User: The target is the HMA domain of PYRICULARIA ORYZAE RESISTANCE 21, from Oryza sativa subsp. indica.

Target sequence: MGILVISVDLQCCRCDAKIRKVLGCLEEEYCIEKVEYDVKNNRVIVRGKFDPEKLCKKIWCKAGKIIK

Starting nanobody: QVQLVETGGGLVQPGGSLRLSCTASGFTFSKYAMNWVRQAPGKGLEWLSGIADNGEYKYYADSVKGRFTISRDNAKNTLYLQMNSLQPDDTAVYFCAKLFRRGRDAHPGGGIIIWGQGTQVTVSS

Computed backbone of the complex, before any changes:
Amino acid sequence: MGILVISVDLQCCRCDAKIRKVLGCLEEEYCIEKVEYDVKNNRVIVRGKFDPEKLCKKIWCKAGKIIK
Amino acid sequence: QVQLVETGGGLVQPGGSLRLSCTASGFTFSKYAMNWVRQAPGKGLEWLSGIADNGEYKYYADSVKGRFTISRDNAKNTLYLQMNSLQPDDTAVYFCAKLFRRGRDAHPGGGIIIWGQGTQVTVSS
């Protein structure tokens, strides 16, 4: 089981939409089981049966500019 | 493949002490800042402490400052958290976390990677 915590400005409509789209596209390929959006703390918590390092690299590739 | 294995949790009375260990493998431990985080029942993740890659700088959340001490032994690929003066509010699952990017910044930033199940700490009389 892997857990990944990503810092994203969820108060920003573009950043929120971008990270949700990216994670949605990766959901099946990387066996993502749960995504939690902690808007108050600007965190996205990703849980699943994935290699956290590989998934993090892919997320960074697709959305690194919005990750704080 | 990166692995972080937390040990040292258990049941302790209020005012007691525990020392948590986190053994790292699958990456160059000495090149990454490390964090401790916890999750209490029904609550979100709480950042507790961070330590620079070489151990030079250490940071603490106000809730644990003065009671918890972070340290690392890069020769043994091990991260430690000494917890003193434990209270019932410290009851949680404790995770060690590796930052995704290399660097000396010991605060959460462009990603925190948490592997494994964590270790349960229960403070109860």

All structures and binding outcomes here are computed predictions, and none comes from an assay.

I only have budget for mutations that improve binding. Does lysine 98 to serine in the binder qualify, numbering each chain sequentially?

Advisor: It doesn't; predicted binding goes down. Lys98, in the binder's CDR3 loop, forms a salt bridge with target Glu53. Serine is short and uncharged, so losing that pairing is the likely cause, though the candidate has no reliable pose to inspect. The starting design remains the reference.

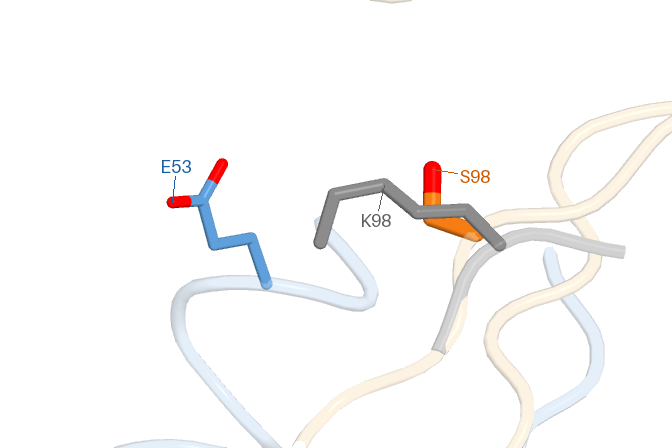
Lysine 98 to serine beside target Glu53, with the old side chain gray, the new one orange and the target blue. Throughout, dashed lines are the polar contacts of just the one model drawn; some don't hold up in repeat predictions, and the text doesn't count them.

User: Could phenylalanine 100 to tryptophan, glycine 111 to leucine and isoleucine 114 to tyrosine cost the binder some grip?

Advisor: Yes, the modelled grip loosens, so the reference stays. In it, Phe100 rests against target Glu53, Cys56, Lys57 and Trp60, Gly111 grazes target Val5, and Ile114 meets target Ile3 through packing and a backbone hydrogen bond. Every replacement adds bulk and may crowd the interface, but the candidate's placement is uncertain and no mutation can be singled out.

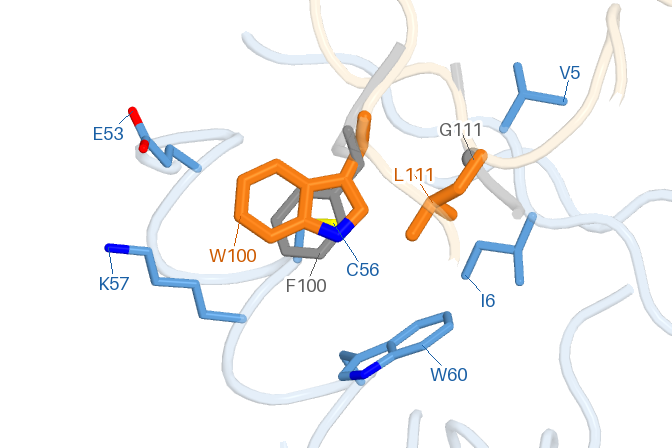
Phenylalanine 100 to tryptophan and glycine 111 to leucine, with target Val5, Glu53, Cys56 and Trp60.

User: What do arginine 101 to glutamine, glycine 110 to aspartate, isoleucine 112 to methionine and isoleucine 114 to glutamate do to affinity?

Advisor: They reduce predicted affinity sharply and are dropped. The reference's Arg101 lies against target Trp60, while Gly110, Ile112 and Ile114 pair backbones with target Lys68, Val5 and Ile3, respectively. No dependable complex emerges for the candidate. A charge beside hydrophobic Ile3 could be part of the trouble.

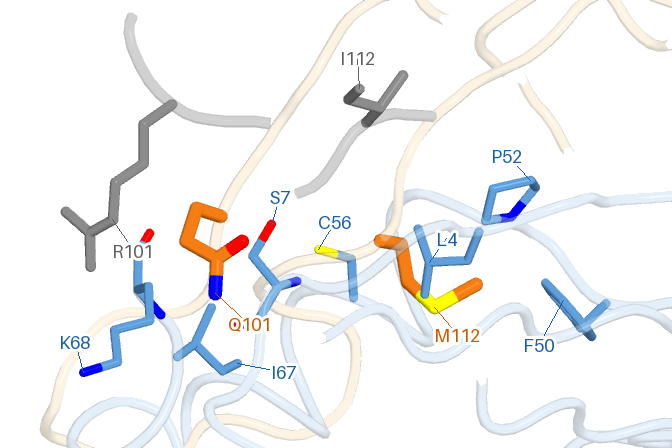
Isoleucine 112 to methionine and arginine 101 to glutamine, overlaid on the reference pose, with target Leu4, Ser7, Cys56 and Ile67.

User: Does a candidate with phenylalanine 100 to leucine, arginine 101 to asparagine, glycine 109 to tyrosine and isoleucine 114 to threonine earn a place in my budget?

Advisor: It doesn't; computed binding falls. The smaller side chains may give up packing on target Trp60 and Ile3, and tyrosine may disturb the backbone hydrogen bond from binder Gly109 to target Ser7. Without a trustworthy pose, both ideas remain inferences.

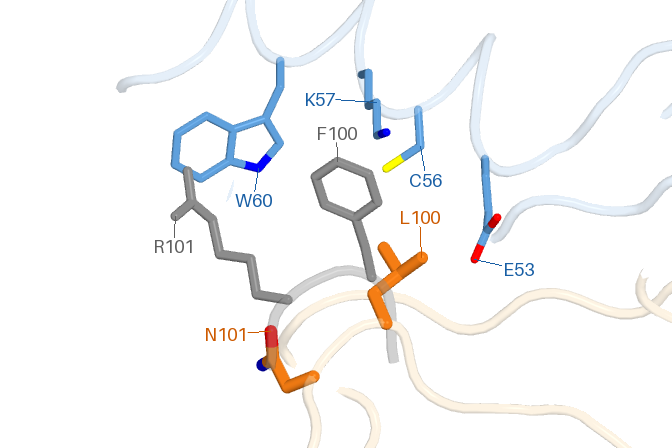
Phenylalanine 100 to leucine and arginine 101 to asparagine, with target Glu53, Cys56, Lys57 and Trp60.

User: Could glycine 103 to tyrosine weaken the binder's hold?

Advisor: No, the predicted hold stays about as before. Neither glycine nor tyrosine makes lasting contact with the target here, so the ring adds nothing evident. The starting design is still the reference.

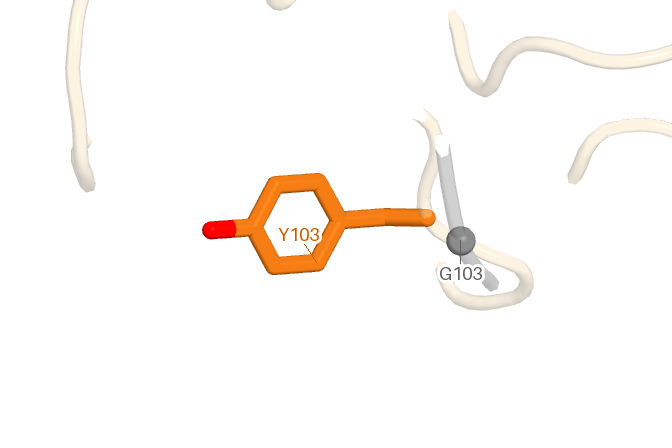
Glycine 103 to tyrosine, with no target residue near enough to draw.

User: What happens to affinity with lysine 98 to histidine, glycine 109 to glutamate, glycine 110 to methionine and glycine 111 to leucine?

Advisor: It is predicted to drop, so none is kept. Histidine, shorter and mostly neutral, probably cannot maintain the salt bridge to target Glu53. Replacing the glycines might also upset backbone bonds to target Ser7 and Lys68, but the candidate cannot be placed reliably enough to tell.

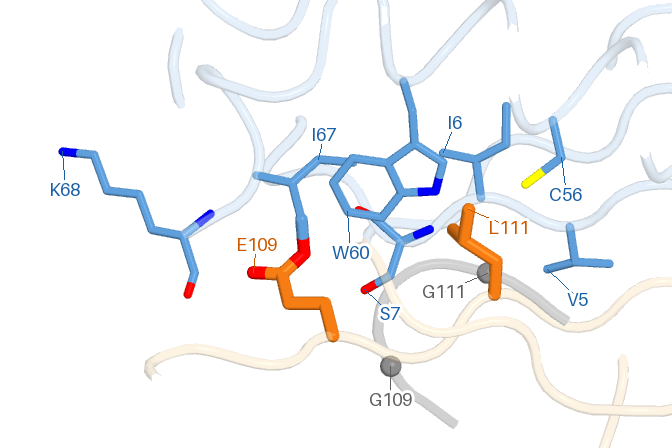
Glycine 111 to leucine and glycine 109 to glutamate, with target Val5, Ser7, Trp60 and Lys68.

User: Is the combination of arginine 101 to histidine, glycine 111 to tyrosine, isoleucine 113 to tyrosine and isoleucine 114 to valine worth paying for?

Advisor: It isn't; expected binding goes down, and the reference stands. Its Ile113 sits against target Pro52 and Glu53. The tyrosines may be too large or polar for their surroundings, and the other mutations could thin the packing on target Trp60 and Ile3. The binding mode is unresolved, leaving the cause open.

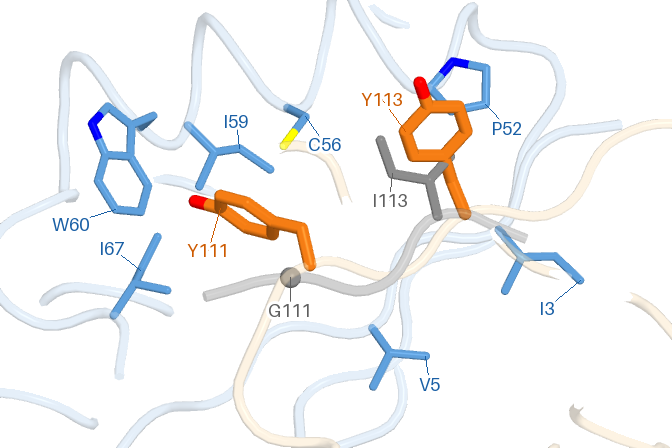
Isoleucine 113 to tyrosine and glycine 111 to tyrosine, with target Val5, Pro52, Cys56 and Trp60.

User: Could glycine 109 to aspartate, glycine 110 to tyrosine, glycine 111 to isoleucine and isoleucine 113 to phenylalanine cost some grip?

Advisor: No, the modelled grip tightens, and this becomes the reference. Where Gly111 only brushes target Val5, Ile111 nestles against target Ile6 and Cys56. Phe113 keeps the contacts with target Pro52 and Glu53 and also reaches Leu4 and Cys56.

There are losses too. Asp109 merely skims target Ser7, Tyr110 gives up the backbone bond to target Lys68, binder Leu45 loses its bond to target Arg43, and binder Phe100 leaves Cys56 and Lys57. Hydrophobic filling between the target's strand and helix plausibly outweighs these, though the mutations arrive together and share the credit.

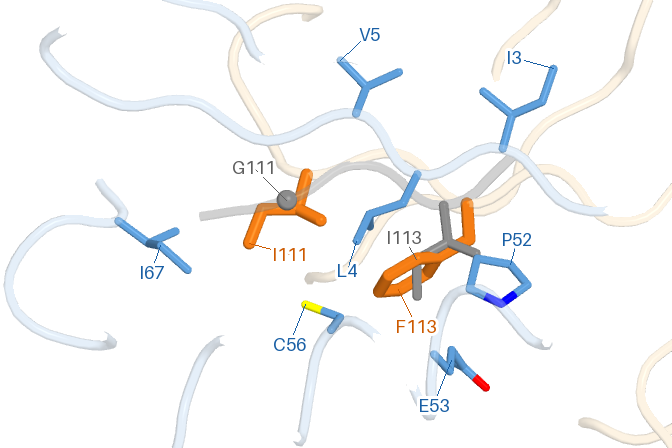
Isoleucine 113 to phenylalanine and glycine 111 to isoleucine, with target Leu4, Pro52, Glu53 and Cys56.

User: What does proline 108 to glycine do to affinity?

Advisor: It greatly reduces predicted affinity and is discarded. Pro108 has no persistent target contact and the candidate has no convincing pose, so contacts don't explain this. Glycine's unusual flexibility may leave the loop too loose.

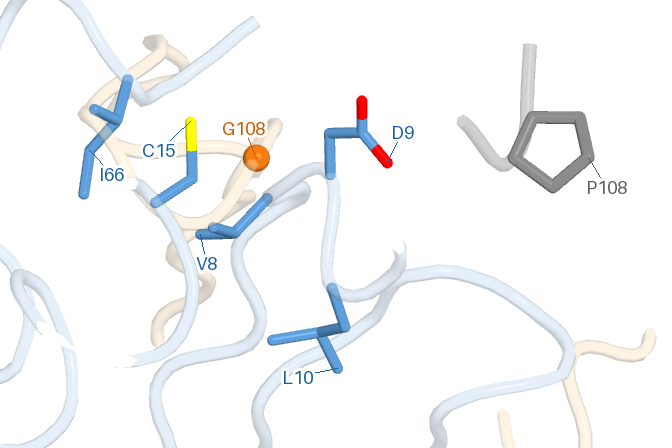
Proline 108 to glycine, overlaid on the reference pose, with target Val8, Asp9 and Leu10.

User: Do arginine 102 to glutamate, histidine 107 to arginine and proline 108 to serine qualify for my budget?

Advisor: They qualify; computed binding goes up, making this the reference. Unlike proline, Ser108 hydrogen-bonds to target Arg43 through both backbone and side chain. Binder positions 102 and 107 have no stable target partner before or after. Serine therefore offers the visible explanation, but the charge changes could also contribute.

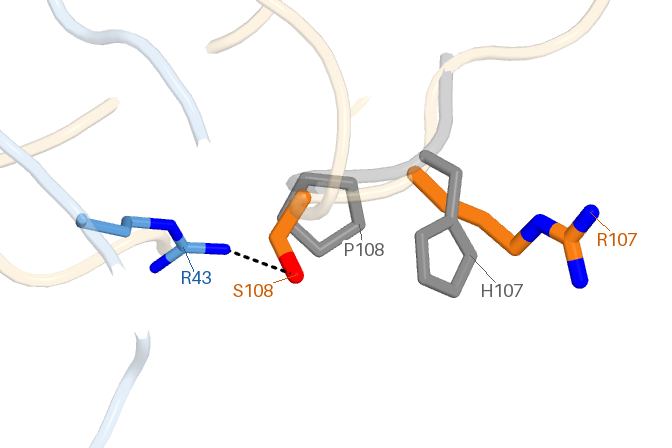
Proline 108 to serine and histidine 107 to arginine, with target Arg43.

User: Could changing isoleucine 111 to glycine loosen the grip?

Advisor: Yes, the predicted grip loosens greatly, so Ile111 stays. In the current reference it fits among target Ile6, Cys56, Trp60 and Ile67. Glycine trades that packing for a backbone bond to target Ser7. Binder Phe100 and Arg101 gain contacts on the target's helix, while binder Gln39, Phe95 and Ser108 lose interactions with target Arg47, Ile3 and Arg43, respectively. This isolated reversal suggests that the isoleucine anchors the wider interface.

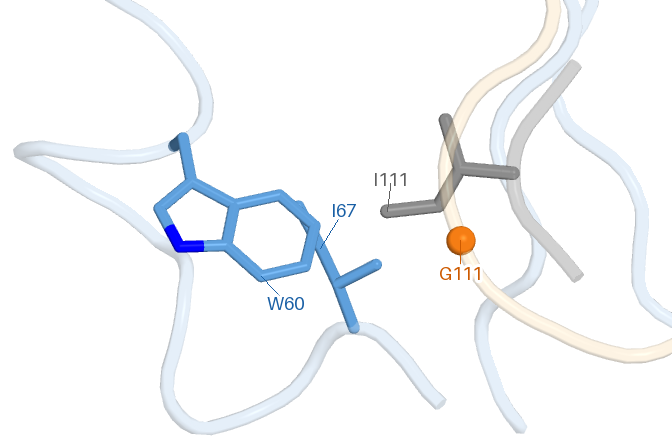
Isoleucine 111 to glycine, with the reference binder overlaid on the new pose near target Trp60 and Ile67.

User: How does isoleucine 114 to tryptophan affect affinity?

Advisor: It lowers expected affinity steeply, and the reference holds. Ile114 lies against target Ile3 and pairs with its backbone. Isoleucine suits such an extended strand, whereas tryptophan's broad ring may not fit, although there is no credible pose to confirm a clash.

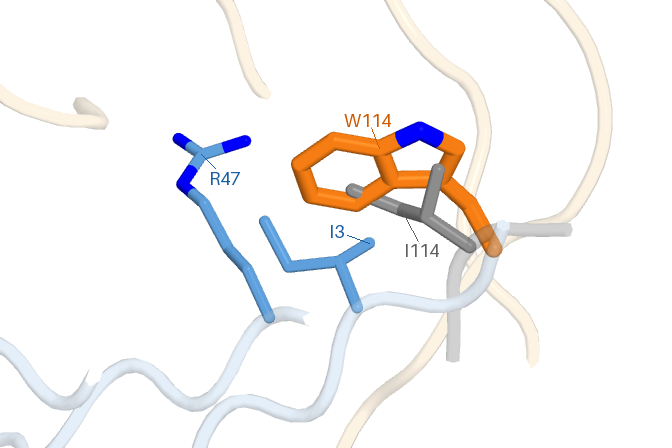
Isoleucine 114 to tryptophan, with target Ile3 and Arg47.

User: Should my budget cover tyrosine 57 to aspartate, glycine 103 to tyrosine and isoleucine 111 to glycine?

Advisor: No; predicted binding goes far down, with no well-defined complex. Binder Tyr57, in CDR2, and Gly103 make no sustained target contact in the reference. Removing the Ile111 side chain is already very damaging alone and could account for this, leaving the other mutations' effects unknown.

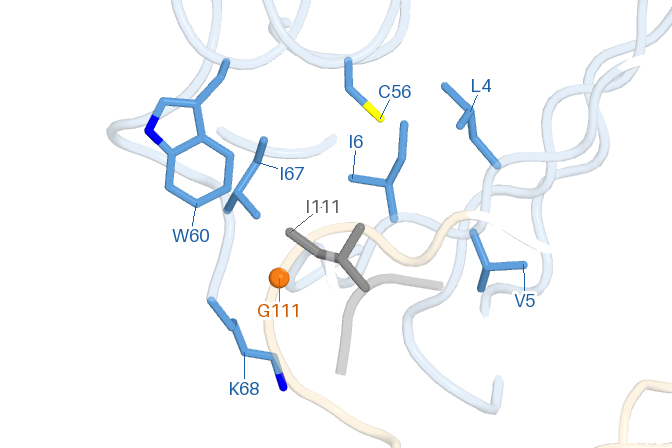
Isoleucine 111 to glycine, with target Ile6, Cys56, Trp60 and Ile67.

User: Could isoleucine 112 to tryptophan cost the binder some of its hold?

Advisor: No, the computed hold tightens, and this candidate becomes the reference. Trp112 preserves the backbone bond and packing with target Val5 and extends to target Arg43. An aromatic face can lie favorably along arginine's positively charged side chain, which probably explains the gain.

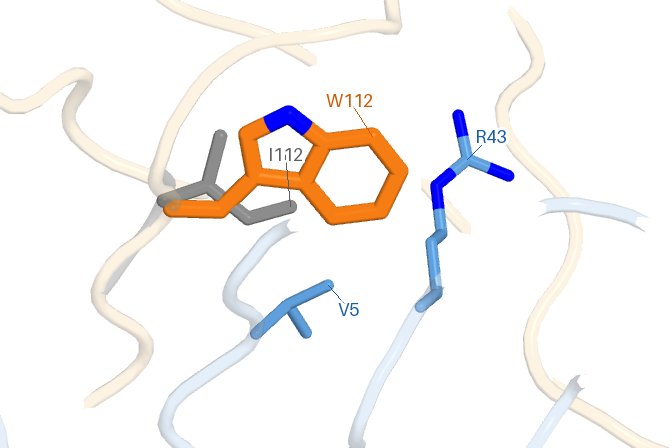
Isoleucine 112 to tryptophan, with target Val5 and Arg43.

User: What do asparagine 54 to aspartate, tryptophan 112 to isoleucine and phenylalanine 113 to alanine do to affinity?

Advisor: They cut modelled affinity severely and are not kept. Ile112 retains only the backbone bond to target Val5, and Ala113 just grazes target Ile3, Leu4 and Pro52. Binder position 54 has no steady contact either way. Binder Leu45, Phe100 and Glu102 gain packing, but Phe95 leaves target Ile3, and backbone bonds to target Arg43 and Ser7 disappear. Losing both aromatic rings is the likeliest cause, though their shares cannot be separated.

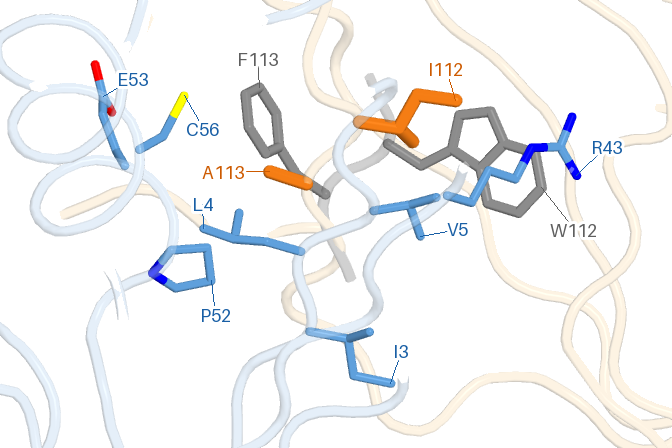
Phenylalanine 113 to alanine and tryptophan 112 to isoleucine, with target Leu4, Val5, Arg43 and Pro52.

User: Does glycine 103 to tyrosine qualify on this reference?

Advisor: It doesn't; predicted binding falls a long way. Gly103 has no regular target contact and the candidate's position is uncertain, so contacts offer no explanation. The same mutation is about neutral in the starting design, suggesting that the altered loop has less room for a ring or now needs glycine's flexibility.

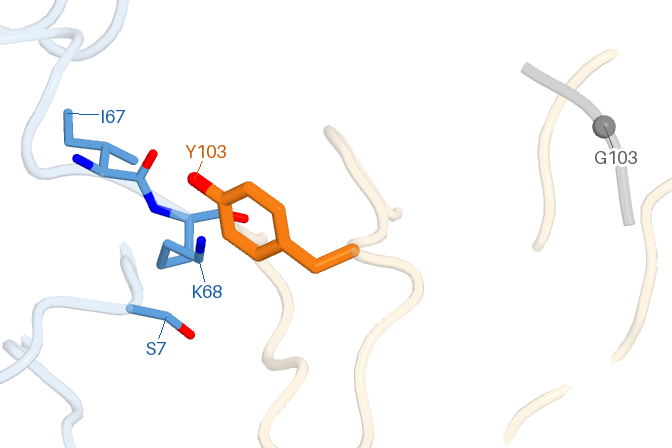
Glycine 103 to tyrosine, overlaid on the reference pose, with target Ser7, Ile67 and Lys68.

User: Which design comes out best, and what does this target want from a binder?

Advisor: The best is the reference carrying Glu102, Arg107, Ser108, Asp109, Tyr110, Ile111, Trp112 and Phe113. It is predicted to bind far better than the start, with a confidently modelled interface.

Its sequence: QVQLVETGGGLVQPGGSLRLSCTASGFTFSKYAMNWVRQAPGKGLEWLSGIADNGEYKYYADSVKGRFTISRDNAKNTLYLQMNSLQPDDTAVYFCAKLFREGRDARSDYIWFIWGQGTQVTVSS

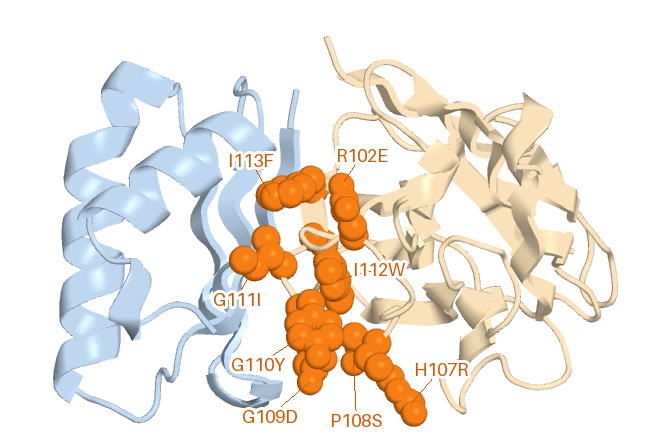
The whole final complex, with the target pale blue, the binder pale orange and side chains that differ from the start as orange spheres.

The predictions favor a CDR3 that pairs its backbone with the target's strand at Ile3 and Val5 and presents hydrophobic side chains on both faces. On one face, binder Ile111 and Phe113 fill the space between that strand and the helix bearing target Cys56. On the other, aromatic Trp112 covers target Val5 and Arg43, while compact, branched Ile114 meets target Ile3, as does framework Phe95.

Around this core, they favor a positive Lys98 opposite target Glu53, and backbone hydrogen bonds from binder Ser108 and Asp109 to target Arg43 and Ser7. In the framework, Gln39 bonds to target Arg47, and Trp115 bonds to target Asp51 while resting on Pro52 and Glu53.

They argue against removing the binder's charge at 98, stripping the hydrophobic side chains from 111 to 113, or replacing Ile114, although only tryptophan is tried alone there. They also disfavor glycine at 108 and, in the remodelled loop, tyrosine at 103, so a position without target contacts is not necessarily free to change.